What an RHS repeat protein asks of an antibody

The target is an RHS repeat protein from Alphaproteobacteria, possibly one domain of a longer chain, with this sequence: MANKRITDLQAKTLPYAGGEVGVVDDGTTTYRADLRYWGLANAAMTYNPDGTMATLTKAGRTTTFTYTDGVLTGTSDGAVSRTFGYDGSGRMTSVTVS

The binder is an antibody Fv, a paired heavy-chain and light-chain variable region, and it starts as: VH: QVQLQESGPGLVAPSQSLSITCTVSGFSLTTYSINWVRQPPGKGLEWLGMIRPDGDTYYNSALKSRLSISKDNSKSQVFLKMNSLHTDDTARYYCARLFGFSLRYWGQGTTVTVSS VL: DIVLTQSPASLSASVGETVTITCRASGNIDKHLAWYQQKQGKSPQLLVYYAKKLADGVPSRFSGSGSGTQYSLKINSLQPDDFGSYYCQHYENFRWTFGGGTKLEIK

In silico complex, binder last:
């Protein structure tokens, strides 16, 4: 079985039927990945008492959202966290990943 | 439900200091900013200042030298202090909570009269 | 600091009429503007935020518009309950500024 670079693979034509898989690599192991992870999977949401979204569950992964004054300041799925920075006029100026 | 309640001294002499307490319920001061606004009798609204969840404060530049805003998150209280009172400081004082960038929820206000 | 100039300072109109209140900013505020209604003896109430979005529970006869330095609040088909004062307000750099207000009297 010959090894292939990702660039050697045939491109799949749109539209996708669903159930397509991607490839991910963590520097040690190459894995098959469910493309639901990248975007169009069914989702379930919960909400805080103030009407802001509290959680989003998609593809078996739950993201939590944090807010200041009802404005989104962060997300976390347990593995990746994001912090959103704003200037004094309320424009988003940064996303910090950790 | 979101509630804000101001409590102040009512009558204060000129040159003295004003202290007003805003007691809140239905939300946390660790996630919401509180603004102070006043309204002299028969006149318009004047923004005084704000305290953010992290404790940073911002003030009306014309009044900054006389104002101090602080809070106690565990007691759900925000404090407005104003020094060196003048009769022109006679007003109804409100605290209000932001949602987004707008003052969505307001207390009933408390009237402070500065008079000899 | 940004200065907000409201006009008119006062106006009278009959029930059923349409009125427009304007708010001009001394510099571009990029729709970071809200409108408040204050009935006599009451606390202000948010009507419009981000120039044109209605707050929950506000009747659709209220509408906000504008961009840049020019903003308006329109009240269609005035009702007796619309009597009171109206304030525009902007925010920038963690500062909030109110316009001078417009007193609306219903005849």

Where do the two meet? The site on the target combines strand residues Tyr67, Thr68, Val71 and Tyr86 with loop residues Asp50, Thr52, Asp69, Gly70, Asp87, Gly88, Ser89, Gly90 and Arg91. The heavy chain gathers around Asp69, while the light chain sits over Gly88 and Ser89. Residues are numbered sequentially along each chain, not by an antibody scheme.

How is binding judged? Every structure and every outcome here is computed by a prediction model; no assay has measured any of it. Each mutant is compared with the running best, which at first is the starting design.

What happens when heavy-chain Tyr32, in CDR-H1, becomes lysine: Tyr32Lys?

Predicted affinity decreases sharply, and the starting design remains the running best. Tyr32 hydrogen-bonds to target Asp50 and lies against target Asp69. The model cannot place Lys32 with confidence. Lysine's positive charge might seem suited to two acidic neighbors, but it brings neither the ring nor the hydroxyl of tyrosine, and that loss probably matters more.

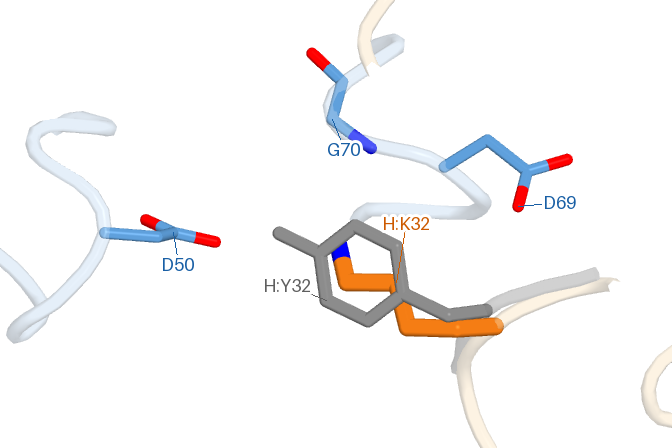
Heavy-chain Tyr32Lys laid onto the earlier design's pose, with the old side chain gray, the new one orange and target Asp50, Asp69 and Gly70 blue. Throughout, dashed lines are the polar contacts of just the one model drawn; the text follows the consensus of the predictions, so the two can differ.

Does histidine, which keeps a ring, serve better at the same position: heavy-chain Tyr32His?

The mutant ranks lower than the running best, which stands, though the drop is smaller than with lysine. His32 still rests against target Asp69, but the hydrogen bond to target Asp50 is gone. The likely cost is that lost bond, since a ring alone does not restore the ranking.

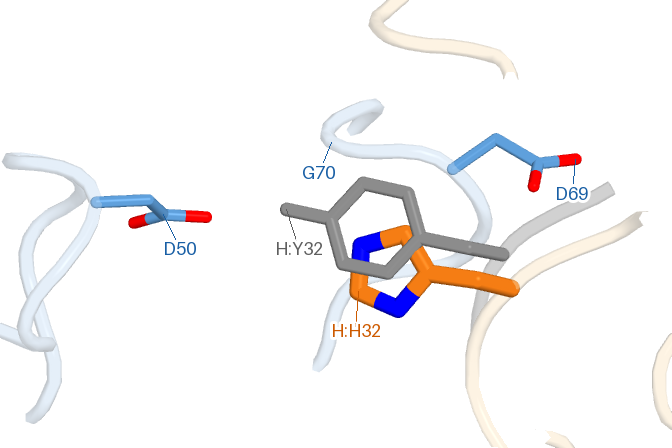
Heavy-chain Tyr32His beside target Asp50, Asp69 and Gly70.

What if two heavy-chain positions change together, Ser33Asn in CDR-H1 and Pro53Ile in CDR-H2?

The pair is predicted to destabilize the complex severely, so neither mutation is kept. Ser33 hydrogen-bonds to target Asp69 through both its backbone and its side chain, and Pro53 lies against target Thr68. Neither replacement has a reliable predicted position. Asparagine is larger than serine and may crowd a close contact, but the mutant cannot show which change does the harm.

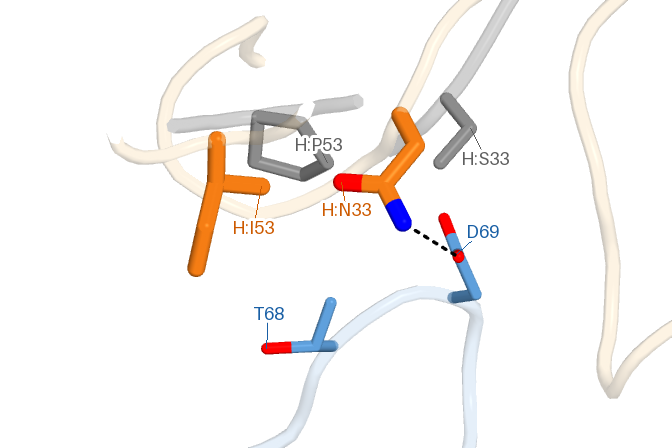
Heavy-chain Ser33Asn and Pro53Ile, with target Thr68 and Asp69.

Can a greasy side chain replace the charged one at heavy-chain position 52, in CDR-H2: Arg52Leu?

Predicted binding is weaker, and the running best keeps its arginine. Arg52 forms a salt bridge with target Asp69; Leu52 has no confidently predicted placement. Leucine carries no charge to answer the aspartate, which is a plausible reason for the decline.

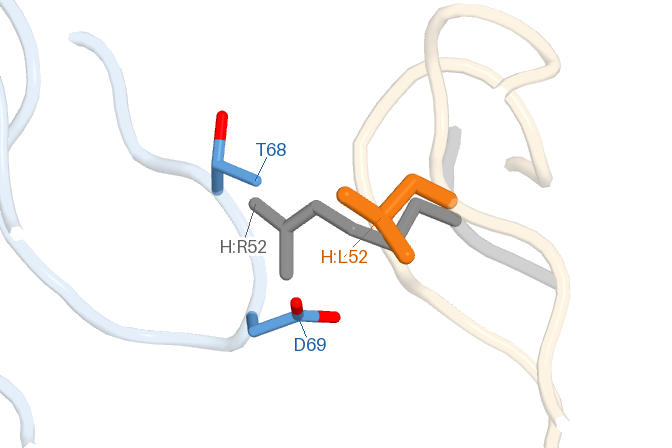
Heavy-chain Arg52Leu near target Thr68 and Asp69.

On the light chain, what does His32Arg do in CDR-L1?

This mutant ranks higher and becomes the running best. His32 uses its side chain to hydrogen-bond to the backbone of target Ser89 and also packs there. Arg32 keeps the packing but not that bond, and it sits close to target Arg91, a like charge that would normally be unwelcome. Elsewhere, the backbone of light-chain Asn93 gains a hydrogen bond to target Ser89, while the salt bridge from heavy-chain Arg52 drops out. These mixed changes do not clearly explain the gain.

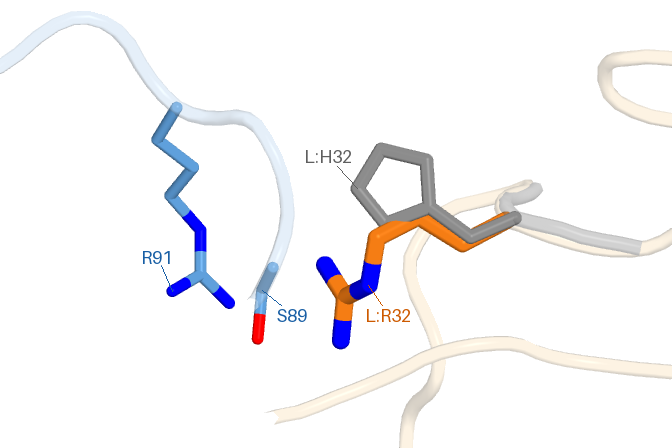
Light-chain His32Arg near target Ser89 and Arg91.

Next comes the tip of CDR-H3: how does heavy-chain Phe101Gln fare?

It is expected to reduce affinity, and Phe101 stays. The phenylalanine packs on target Val71 and Gly90. Gln101 gives up both contacts for a side-chain hydrogen bond to the backbone of target Ser89. The Arg52 salt bridge returns, yet heavy-chain Phe99 loses target Thr52, and light-chain Tyr91 and Asn93 each lose a contact with target Ser89. A polar side chain is probably a poor match for the nonpolar surface of Val71.

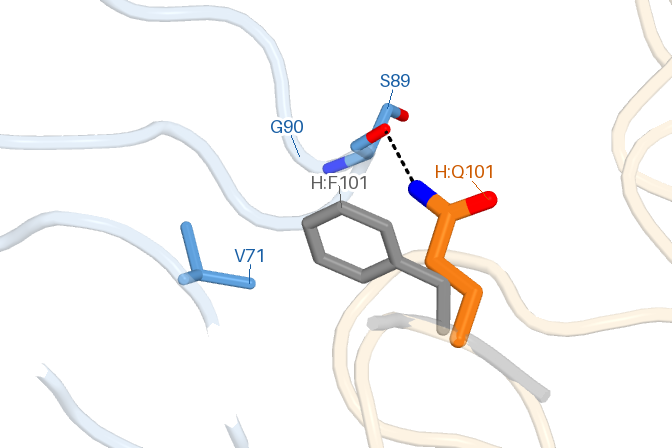
Heavy-chain Phe101Gln with target Val71, Ser89 and Gly90.

What follows from pairing heavy-chain Phe99Met, in CDR-H3, with light-chain Phe94Tyr, in CDR-L3?

Predicted affinity is essentially unchanged, and the running best is retained. Phe99 touches target Asp50, Thr52 and Gly70, whereas Met99 holds only Gly70. Tyr94 keeps both the packing on target Gly88 and the hydrogen bond between backbones. The pair is tolerated overall, but a small loss at one position could be hidden by a small gain at the other.

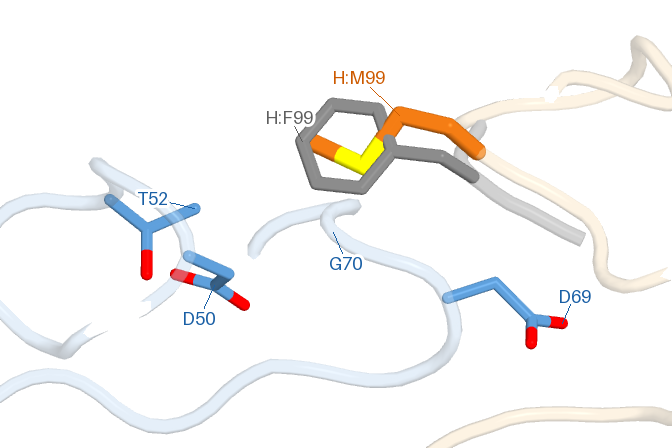
Heavy-chain Phe99Met with target Asp50, Thr52, Asp69 and Gly70.

And two neighbors in CDR-L3, light-chain Glu92Asn with Asn93His?

The double mutant is predicted to bind less well, so it is set aside. Position 92 makes only slight contact with target Gly88 and Ser89 before and after. His93 preserves the backbone pairing with target Gly88 and adds packing there, but loses the backbone hydrogen bond to target Ser89. Light-chain Arg32 also leaves Ser89, while the heavy-chain Arg52 salt bridge reappears. Weaker hold on Ser89 may be the cause, though the two mutations are not separated.

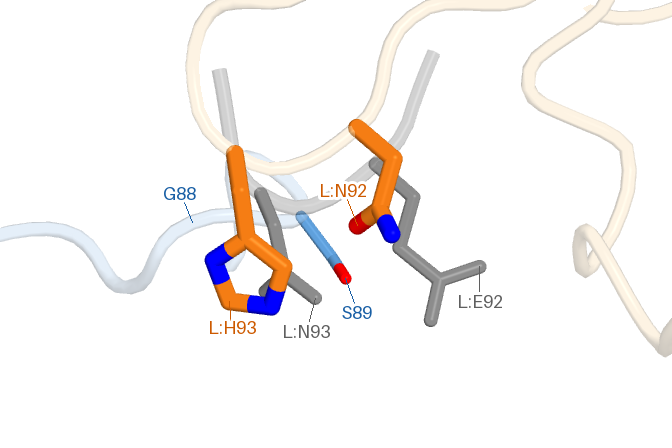
Light-chain Asn93His and Glu92Asn with target Gly88 and Ser89.

What if heavy-chain position 101 stays aromatic but gains a hydroxyl: Phe101Tyr?

This mutation is predicted to stabilize the complex, and it joins the running best. Tyr101 packs on target Val71 and Gly90 just as Phe101 does, and the Arg52 salt bridge to target Asp69 is restored. That bridge cannot be the whole story, because it also returns with the weaker Phe101Gln. What sets tyrosine apart from glutamine is that it keeps the aromatic packing; its edge over phenylalanine is not clear from the contacts.

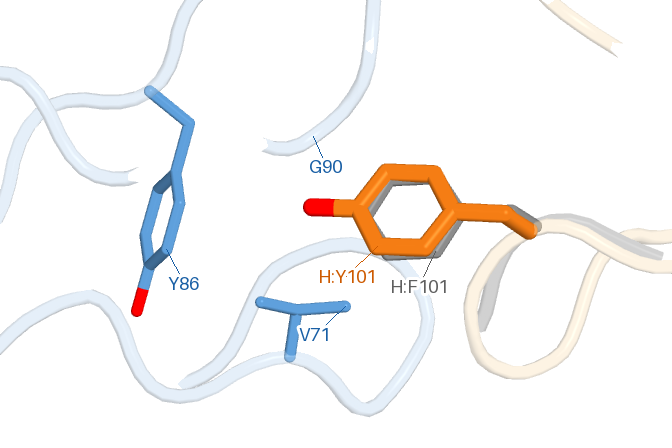
Heavy-chain Phe101Tyr beside target Val71, Tyr86 and Gly90.

Can heavy-chain Phe99Ile and light-chain Asn93Thr be made together?

Together they rank far lower, and both are dropped. Phe99 spreads over target Asp50, Thr52 and Gly70, and Asn93 bonds through its backbone to target Gly88 and Ser89. Neither new residue is placed with confidence. Isoleucine is smaller than phenylalanine and has no ring, so it may cover the site poorly, but threonine could share the blame.

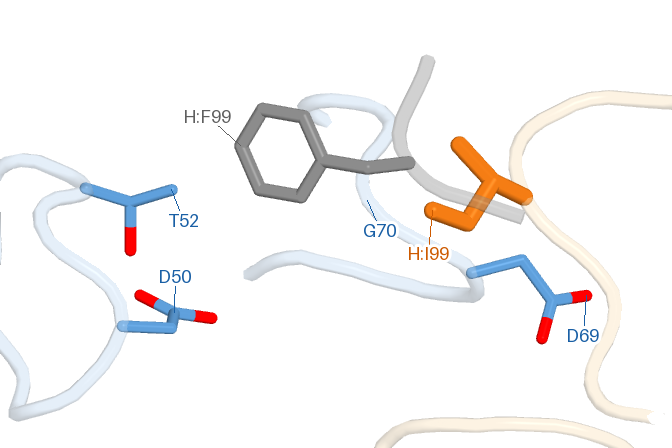
Heavy-chain Phe99Ile with target Asp50, Thr52, Asp69 and Gly70.

How does CDR-H3 respond to heavy-chain Gly100Arg combined with Arg104Asp?

The combination is expected to enhance affinity, and both mutations carry forward. Gly100 pairs backbone to backbone with target Asp69. Arg100 keeps that pairing and adds a side-chain hydrogen bond to the backbone of target Gly70. Position 104 has no steady target contact in either form. Light-chain Phe94 gains packing on target Asp87, while heavy-chain Tyr32 no longer packs on target Asp69. The new bond from Arg100 is a reasonable source of the gain, but a contribution from Asp104 cannot be excluded.

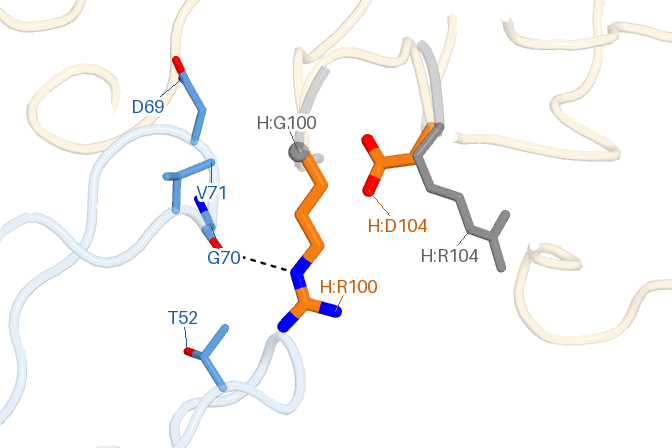
Heavy-chain Gly100Arg and Arg104Asp, with target Thr52, Asp69, Gly70 and Val71.

What do heavy-chain Thr31Asp, in CDR-H1, and light-chain Phe94Tyr do as a pair?

Their predicted binding is about level with the running best, which does not change. Asp31 keeps the backbone hydrogen bond that Thr31 makes with target Asp69. Tyr94 keeps its packing and backbone bond at target Gly88, though contact with target Asp87 goes. Retaining an aromatic ring at position 94 probably helps the mutant hold level.

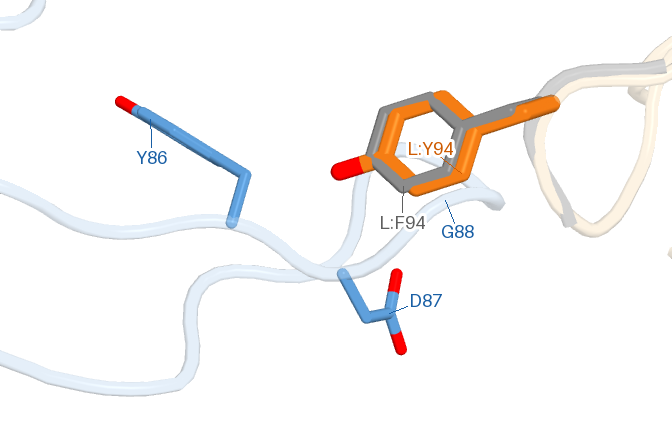
Light-chain Phe94Tyr with target Tyr86, Asp87 and Gly88.

Does light-chain position 94 need that ring? Phe94Ile, made alone, puts the question directly.

Predicted affinity falls steeply, and Phe94 remains. Ile94 has no steady contact with the target, so the packing on Asp87 and Gly88 and the backbone bond to Gly88 all vanish. Heavy-chain Tyr101 loses target Gly90, and light-chain Tyr91 and Asn93 lose target Ser89. New contacts from light-chain Arg32 to Ser89 and Glu92 to Gly88 do not make up for this. An aliphatic side chain seems unable to stand in for the flat ring.

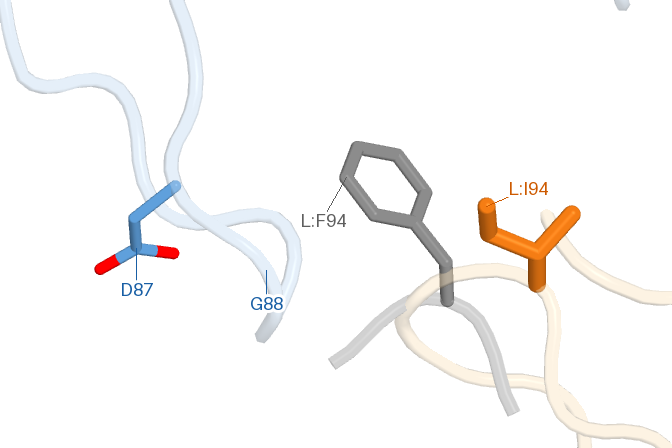
Light-chain Phe94Ile near target Asp87 and Gly88.

What about heavy-chain Thr31Asp with light-chain Lys53Asn, in CDR-L2?

The mutant ranks about the same, and the running best stays put. The residue at heavy-chain position 31 again bonds to target Asp69 through its backbone, and position 53 has no steady contact with the target before or after. A bond made by the backbone can survive a change of side chain, which fits the flat result.

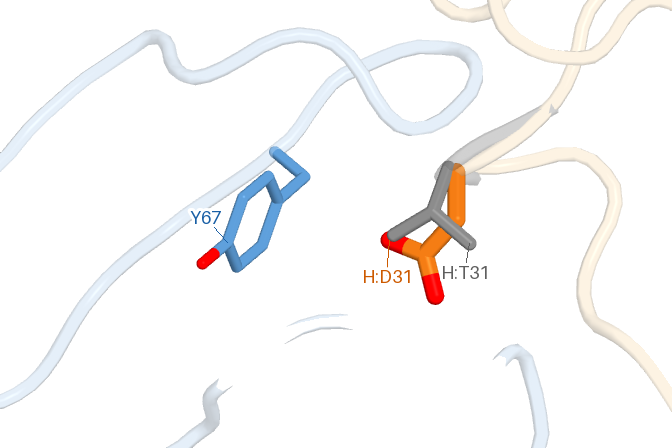
Heavy-chain Thr31Asp near target Tyr67.

Finally for CDR-L3, what does light-chain Tyr91Ser do?

It ranks lower, and Tyr91 is kept. The tyrosine packs on target Ser89; Ser91 makes only marginal contact with target Gly88. Side-chain hydrogen bonds from light-chain Arg32 and Glu92 now reach Ser89, but Phe94 loses target Asp87. The small serine probably leaves surface uncovered that the tyrosine ring had filled.

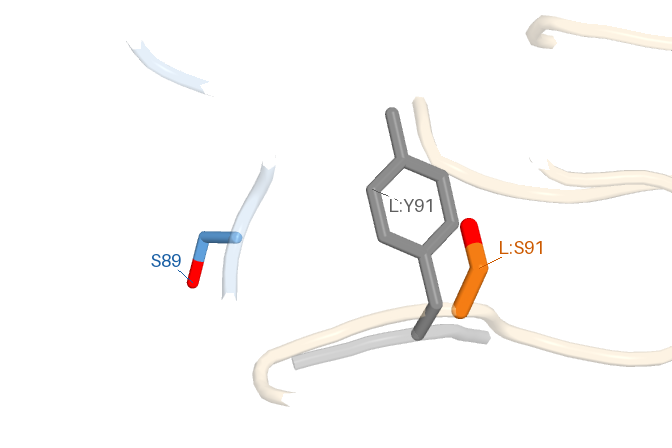
Light-chain Tyr91Ser beside target Ser89.

Which design stands at the end? It is the one carrying light-chain His32Arg and heavy-chain Phe101Tyr, Gly100Arg and Arg104Asp. It ranks far higher than the starting design, with moderate confidence in its predicted interface, and its sequence is: VH: QVQLQESGPGLVAPSQSLSITCTVSGFSLTTYSINWVRQPPGKGLEWLGMIRPDGDTYYNSALKSRLSISKDNSKSQVFLKMNSLHTDDTARYYCARLFRYSLDYWGQGTTVTVSS VL: DIVLTQSPASLSASVGETVTITCRASGNIDKRLAWYQQKQGKSPQLLVYYAKKLADGVPSRFSGSGSGTQYSLKINSLQPDDFGSYYCQHYENFRWTFGGGTKLEIK

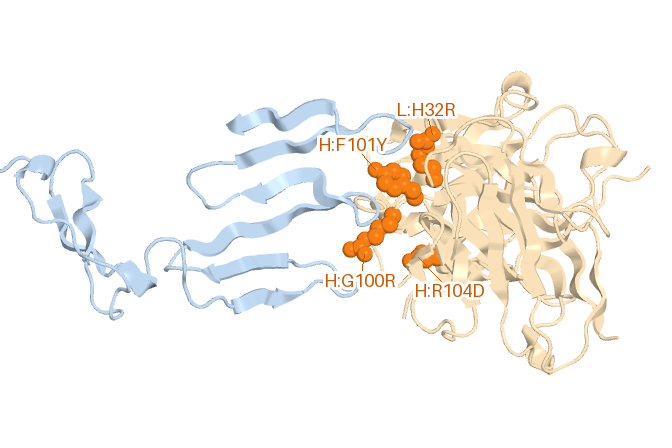
The whole final complex, with the target pale blue, the binder pale orange and the side chains that differ from the start shown as orange spheres.

So what does this target want from a binder? Around target Asp50 and Asp69, the predictions favor heavy-chain Tyr32, whose hydrogen bond to Asp50 neither lysine nor histidine replaces, and a positive Arg52 rather than leucine. Ser33 and Pro53 are best left alone, although they were changed only together. Position 31 works through its backbone and appears to accept aspartate.

In CDR-H3, the predictions favor an aromatic side chain at position 101, tyrosine above phenylalanine, and disfavor glutamine. Phenylalanine is the safe choice at 99; methionine may pass, while isoleucine is suspect, each having been tried only with a partner. Arginine at 100 looks useful, with the caveat that it arrived alongside Asp104.

Over target Gly88 and Ser89, the predictions favor light-chain aromatics: Tyr91, and phenylalanine or probably tyrosine at 94, but not isoleucine. Arg32 is preferred to histidine for reasons the contacts leave open. Asn93 is worth keeping, though its replacements were never tested alone. Above all, the predictions advise against trading these rings for small, polar or aliphatic side chains, even when new hydrogen bonds appear in exchange.